Mutating a minibinder against a bacterial RNA 2',3'-cyclic phosphodiesterase

The target is a bacterial RNA 2',3'-cyclic phosphodiesterase.

Target sequence: MAVRSFIALALSDEVRTVLTELLVELSRTGAPVKWVEPENLHLTLKFLGEVPEGQITEIVAALGAVARATPAFTFTVRGVGGFPDLRRPRVLWVGVDAPRELLQLHRMVEAAMERLGFPPEKRAFHPHITLGRVKTFNGLAAVLTVLQRYAGAMFGVTVARQLTLFRSDLSREGPTYTPLAHLPFGG

Starting minibinder: DDDLSDEDFEKLKYFILEVYFYFLKNREKYVKEAKEEVLKGKEFKFKEKFENEDGIKAYIKAKVDKKEKTVLFYMIYLFKGKEYIQYSLEKL

Computed backbone of the complex, before any changes:
Amino acid sequence: MAVRSFIALALSDEVRTVLTELLVELSRTGAPVKWVEPENLHLTLKFLGEVPEGQITEIVAALGAVARATPAFTFTVRGVGGFPDLRRPRVLWVGVDAPRELLQLHRMVEAAMERLGFPPEKRAFHPHITLGRVKTFNGLAAVLTVLQRYAGAMFGVTVARQLTLFRSDLSREGPTYTPLAHLPFGG
Amino acid sequence: DDDLSDEDFEKLKYFILEVYFYFLKNREKYVKEAKEEVLKGKEFKFKEKFENEDGIKAYIKAKVDKKEKTVLFYMIYLFKGKEYIQYSLEKL
């Protein structure tokens, strides 16, 4: 049996609270968007795809070693957007200013997973935080009005203190995320 | 309503992120340049060209609002005959 898995950073309580307030406001519009649950807001480091269930323990051990070698660091959460743009977005997101420490962590995660047989990502690492996935374009006007008020916003600085291995379960209603492991940083 | 294929959407998303992070890294420089050019009565024009292996091109323009003391940056992406626009509003 295979488990769709990815490796991510959680947000600090302070930033998560600010983004939760934004998500509450957005969800009250009634728009046809599958919003990420606030407790599951995350910055993805690497998607692993379908992982054999028997390999999860090995992955957790390797990520634990990376985490123990990583001191806690900070990163900034700012800006809002939509892919491919805000006229007819498929994905709504907030941006991240990536410090050198985050880029180093990403390289260590890539190297550790490559040793376990997961191909390294060839494209540059551009972290962001997904807020939600749009189901249909009708009914988005209120969402876009809310996001417009947050243009140029700084949501805060988060302290990264652990890696999280998530499973992702895809349904007709979109993905749901379940933490499989939390791997605390060393310093 | 010509929706992008899932593959083309992912290509475009990654390139948008790439240009956006490049803009963020250089944000203060671009705000200063935009302010200087518009105050001199000139239109702000980015000289940098962005293009990737997938044939996606991008360029950046700016509009200064002296009353509101803001700069609105337009990051314009060209892919398969269509235009996509990202905005960044910055304070002067």

All structures and binding outcomes described here came from computation, and none was measured.

Step 1. The binder mutations K13D, I85Y, Y87A and L89E together made predicted affinity much lower than that of the starting design. K13, in helix 1, had rested against target F83. In strand 4, I85 had made a backbone hydrogen bond to target D85 and touched target R87, while Y87 and L89 had little or no contact. The variant could not be placed reliably on the target. Aspartate offers less nonpolar chain than lysine for covering an aromatic ring, but any of the four mutations could have been responsible.

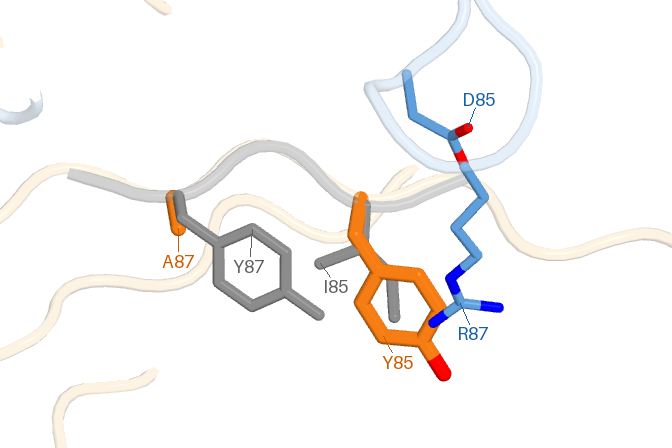
Binder I85Y and Y87A, overlaid on the earlier design's pose near target D85 and R87, with old side chains gray, new ones orange and target residues blue. Dashes in these pictures mark polar contacts in a single prediction; the text goes by what most predictions agree on, which may be fewer bonds.

Step 2. Pairing L17I with Q86E was predicted to diminish binding sharply. L17, in helix 1, had nestled among target F83, H126 and H128, and Q86, in strand 4, had hydrogen-bonded to the backbone of target G82 and P84. The model found no dependable binding position. Isoleucine branches closer to the backbone than leucine, and glutamate cannot donate a hydrogen bond as glutamine does, so either could have spoiled the fit.

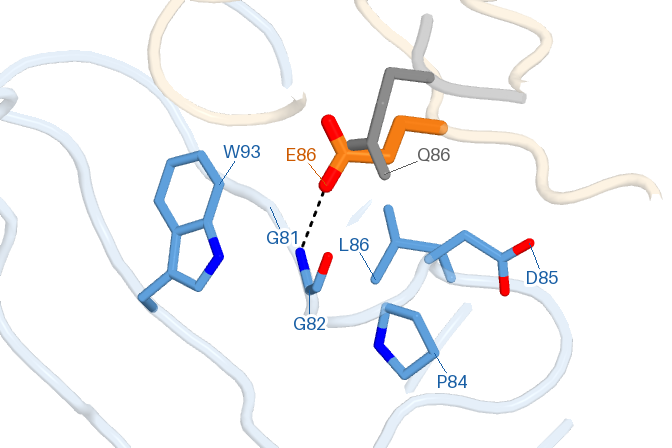
Binder Q86E with target G81, G82, P84, D85, L86 and W93.

Step 3. With K13R alone, predicted binding was reduced. Lysine had lain against target F83, whereas the arginine variant's position on the target was uncertain. The positive charge was preserved, which suggests that lysine's slender shape suited this spot better than a broad guanidinium group.

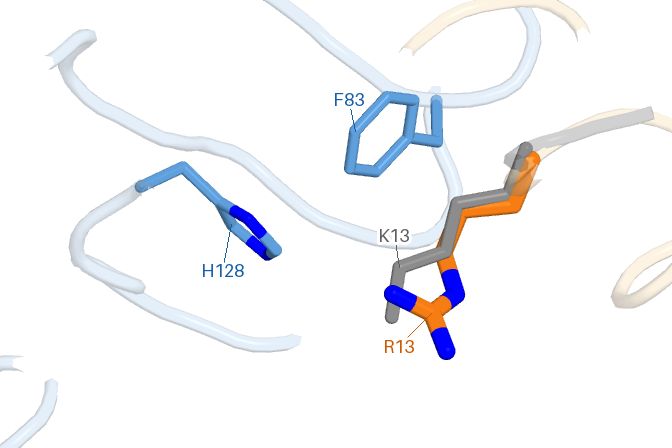
Binder K13R with target F83 and H128.

Step 4. L4R gave a much lower predicted affinity. In the binder's N-terminal loop, L4 had touched target P84 and made a backbone hydrogen bond to target R90. No trustworthy complex emerged for the variant. A plausible reason is that it put a positive charge beside a target arginine, where an uncharged side chain had been.

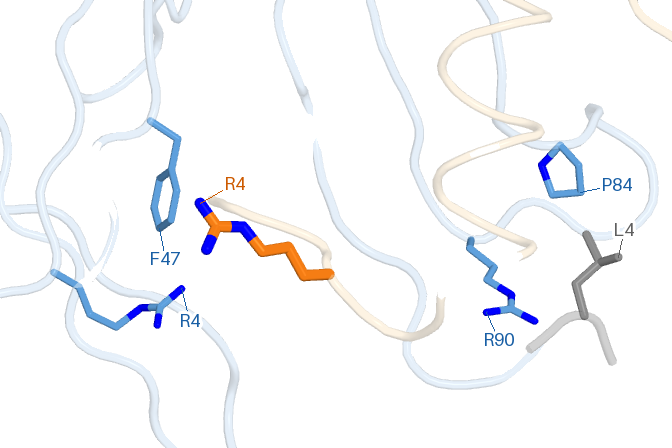
Binder L4R, overlaid on the earlier design's pose, with the target's R4, F47, P84 and R90.

Step 5. Combining D1T, L12N, Q86I and L89K greatly reduced predicted binding. D1 had formed a salt bridge with target R88, L12 in helix 1 had leaned on target P84, and L89 had only grazed target A151 and G152. The mutations removed an acid, made a nonpolar contact residue polar and took away the amide with which Q86 bonded to the target backbone. The binding mode became uncertain, and these effects could not be separated.

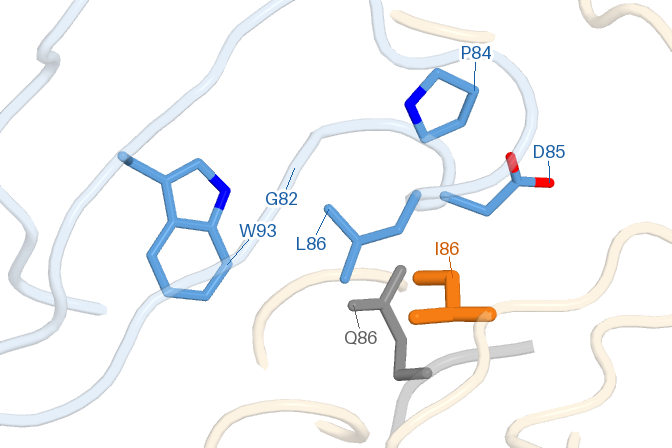
Binder Q86I with target G82, P84, D85, L86 and W93.

Step 6. E83Q, in strand 4, was predicted to diminish binding severely. E83 had only brushed target D85, yet the glutamine variant had no well-defined placement. So faint a contact does not explain the result, although the negative charge may have been useful near the target's arginine-rich loop.

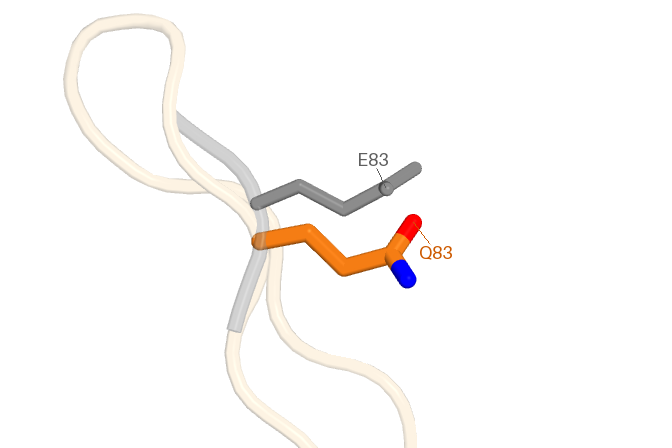
Binder E83Q, with no target residue close enough to be drawn.

Step 7. After K13M and Y14H, predicted affinity was far lower. These helix 1 neighbors had contacted target F83 and R123, respectively, and the model could not settle on a complex without them. Methionine keeps a long chain but drops the charge, while histidine offers a smaller ring to lie against arginine. Either change might have mattered.

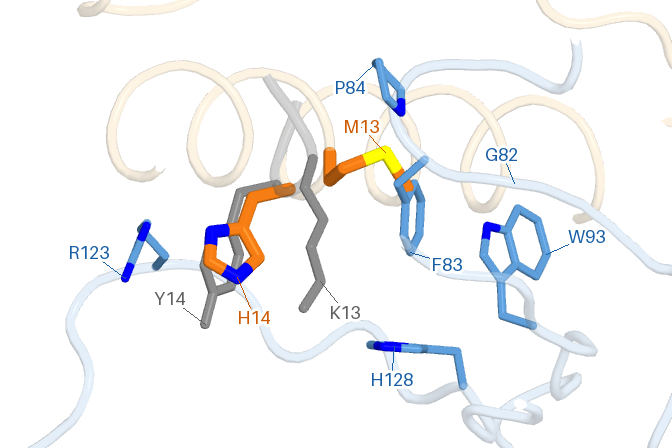
Binder K13M and Y14H, overlaid on the earlier design's pose, with target G82, F83, P84, W93, R123 and H128.

Step 8. With L4M, predicted binding was improved, and this variant became the running best. Methionine kept the backbone hydrogen bond to target R90 but lost leucine's contact with target P84, so the contacts do not account for the gain. Taken with step 4, the result suggests that this loop position accommodates a nonpolar chain more readily than a positive one.

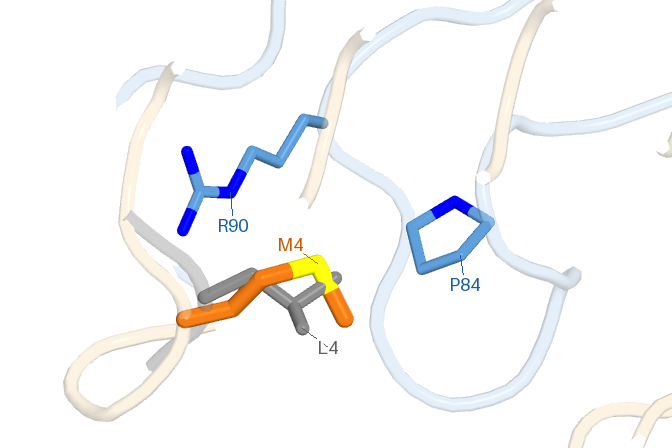
Binder L4M with target P84 and R90.

Step 9. E10M, in helix 1, left predicted affinity much lower than that of the running best. Neither glutamate nor methionine made a lasting contact with the target, so the interface offers no direct explanation. As in step 6, an acid with little apparent role had been removed, hinting that overall charge could matter.

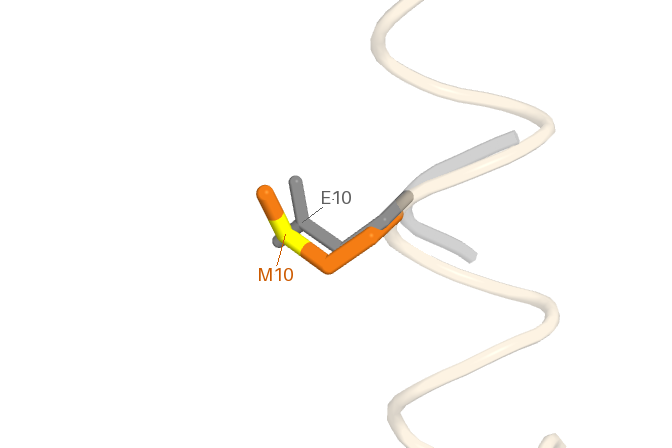
Binder E10M, with no target residue near enough to be shown.

Step 10. D2R was predicted to diminish binding. In the N-terminal loop, D2 had lightly touched target R88 and F137, whereas arginine made no persistent contact. Elsewhere, a backbone hydrogen bond from binder E83 to target R87 disappeared. Reversing the charge may have pushed the loop away from the target's arginines.

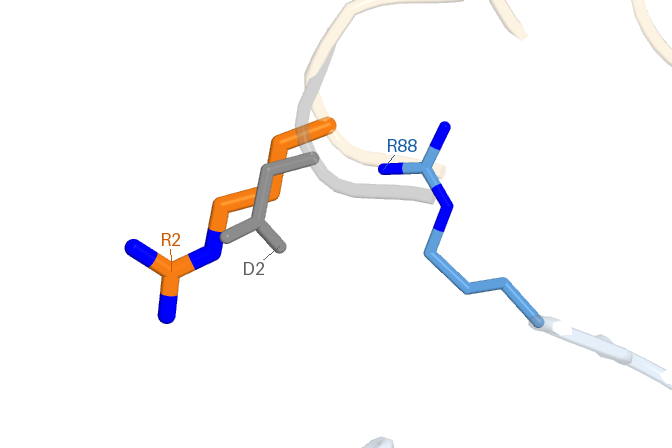
Binder D2R with target R88.

Step 11. Introducing M4R, K13F, Y14W and L17W reduced predicted binding by a wide margin. M4 had bonded through its backbone to target R90, while the three helix residues had covered target F83, R123, H126 and H128. The variant lacked a credible binding position. The large rings may have crowded this surface, but arginine at binder position 4 had already been unfavorable alone, so their effect remained unknown.

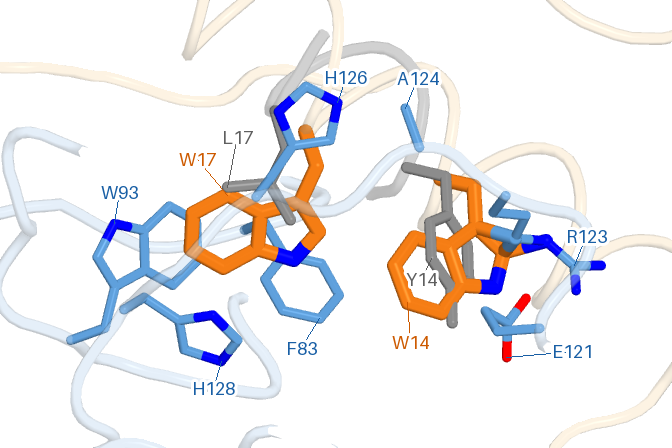
Binder L17W and Y14W with target F83, W93, E121, R123, A124, H126 and H128.

Step 12. For S5F, D6S, I16W and I85T together, predicted affinity was much lower. S5 had skimmed target R90, D6 had formed a salt bridge with it, I16 had sat against target F83 and P84, and I85 had made its backbone hydrogen bond to target D85. The modelled arrangement was unreliable. Losing an acid or forcing tryptophan into isoleucine's space could each have hurt, but no mutation was isolated.

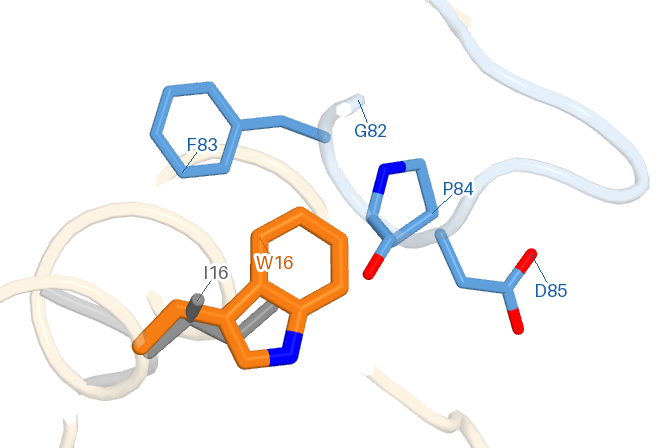
Binder I16W, overlaid on the earlier design's pose, with target G82, F83, P84 and D85.

Step 13. The set D1L, F9A, L17Q and Q86E was predicted to diminish binding strongly. D1 had touched target R88, and F9, in helix 1, had spread across target F83, P84, R90 and V91. Alanine removed that ring, glutamine put a polar group among the target rings around L17, and glutamate again replaced the Q86 amide. No convincing complex resulted, possibly through several of these changes at once.

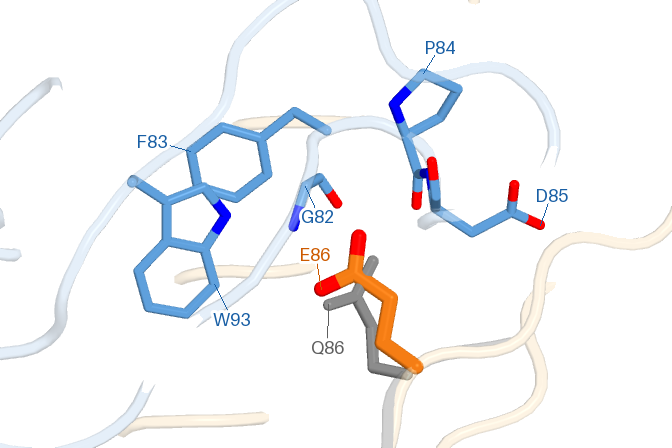
Binder Q86E, overlaid on the earlier design's pose, with target G82, F83, P84, D85 and W93.

Step 14. F21Q with I85T was predicted to boost binding greatly, and the pair was carried forward into the running best. F21, in helix 1, had rested on target H126 and P127, while glutamine instead hydrogen-bonded to the backbone of target V96 and A98. T85 kept the backbone bond to target D85, added a backbone-to-backbone bond with target L86, and both touched and hydrogen-bonded to target R87. Elsewhere, binder L17 gained contact with target W93, binder Y20 bonded to the backbone of target R78, and binder L24 met that same arginine. In exchange, the links from binder M4 and D6 to target R90 were lost, as was the contact between binder F9 and target V91. Both new side chains could satisfy polar groups as their predecessors could not, and the helix seems to have shifted. Neither mutation could be credited alone, and I85T had also been part of the unfavorable set in step 12.

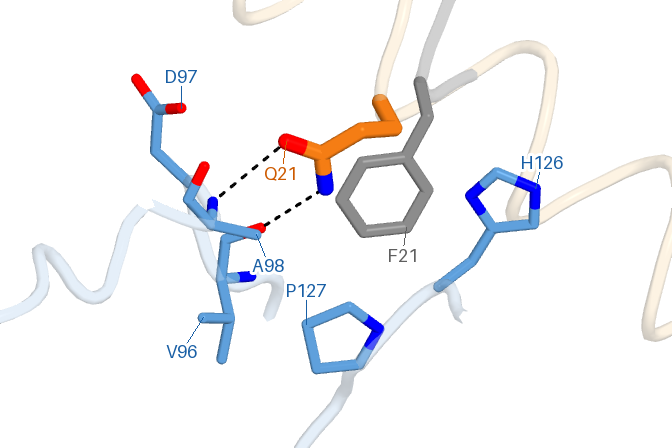
Binder F21Q with target V96, D97, A98, H126 and P127.

Step 15. With M4L, E37K, F46L and K69G, predicted affinity was higher, and all four entered the running best. M4 had by then come to touch target P84, and leucine kept that contact while restoring the backbone hydrogen bond to target R90. Binder positions 37 in helix 1, 46 in a loop and 69 in strand 3 stayed clear of the target before and after. Because this undid step 8, the preference at position 4 may depend on context, or the gain may have come indirectly from the other three mutations.

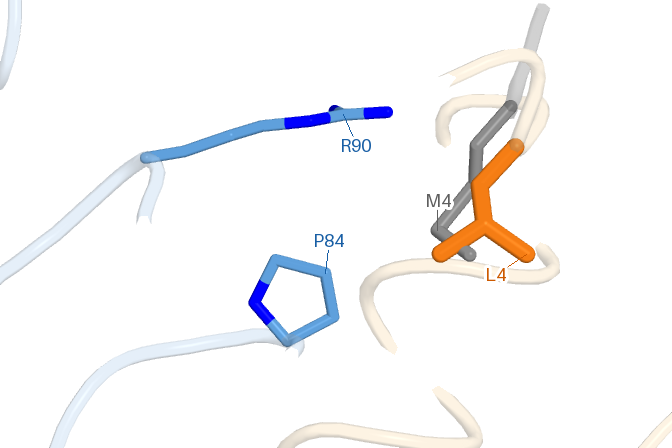
Binder M4L with target P84 and R90.

Step 16. Predicted binding was much reduced by K11F, K13D, Y20F and Y87H. K11 had been at the fringe of target R123, and K13 had lain against target F83. Y20 had touched target W93 and bonded to the backbone of target R78, while Y87 had come to rest on target L86 and A151. The variant's placement was doubtful. Phenylalanine lacks tyrosine's hydrogen-bonding hydroxyl, and histidine covers less nonpolar surface, but K13D could also have contributed.

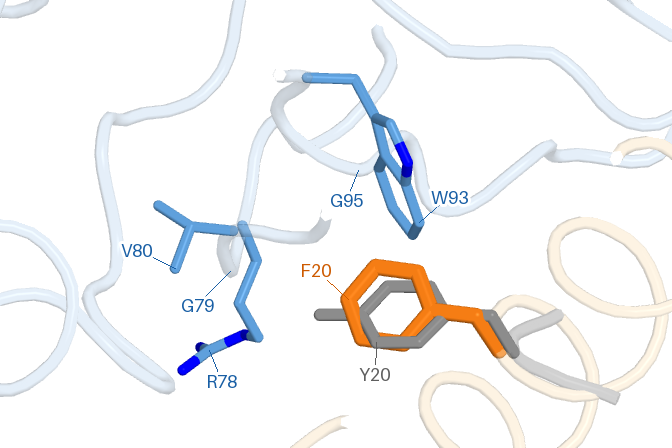
Binder Y20F, overlaid on the earlier design's pose, with target R78, G79, V80, W93 and G95.

The best design overall came from step 15. It differed from the start by F21Q, E37K, F46L, K69G and I85T, with a much higher predicted affinity and a confidently modelled interface.

Final minibinder: DDDLSDEDFEKLKYFILEVYQYFLKNREKYVKEAKEKVLKGKEFKLKEKFENEDGIKAYIKAKVDKKEGTVLFYMIYLFKGKEYTQYSLEKL

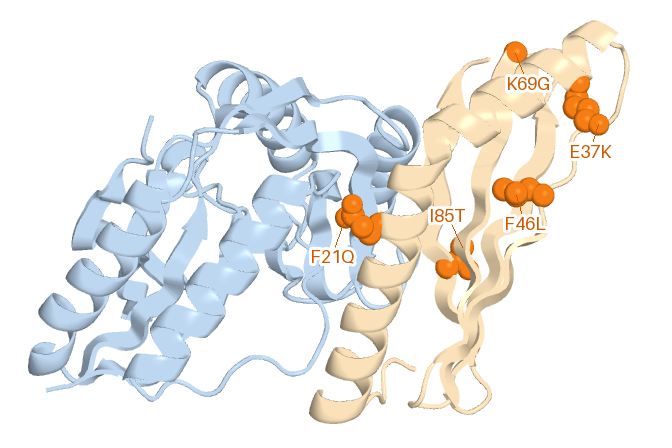
The whole final complex, with the target pale blue, the binder pale orange and side chains that differ from the start as orange spheres.

The predictions favored a binder that covered the target's F83, P84, W93 and nearby histidines with the nonpolar helix residues F9, L12, I16 and L17. Binder Y14 lay against target R123, and lysine was preferred at binder position 13, where even arginine lowered predicted affinity.

Around that core, the predictions favored side chains able to form hydrogen bonds. Binder Y20 reached the backbone of target R78, Q21 that of target V96 and A98, and Q86 that of target G82. Binder K25 added a salt bridge to target D97. Along strand 4, binder T85 and L89 made backbone bonds to target L86 and A151, respectively, with binder Y87 touching both. Most of these preferences rested on modelled contacts and grouped mutations.

At the N-terminus, the favored pattern was acidic D1 and D2 facing target R88 and R90, with leucine or methionine at binder position 4. The single mutations argued against arginine at binder positions 2, 4 and 13, and against neutralizing binder E10 or E83, however little those acids appeared to touch the target.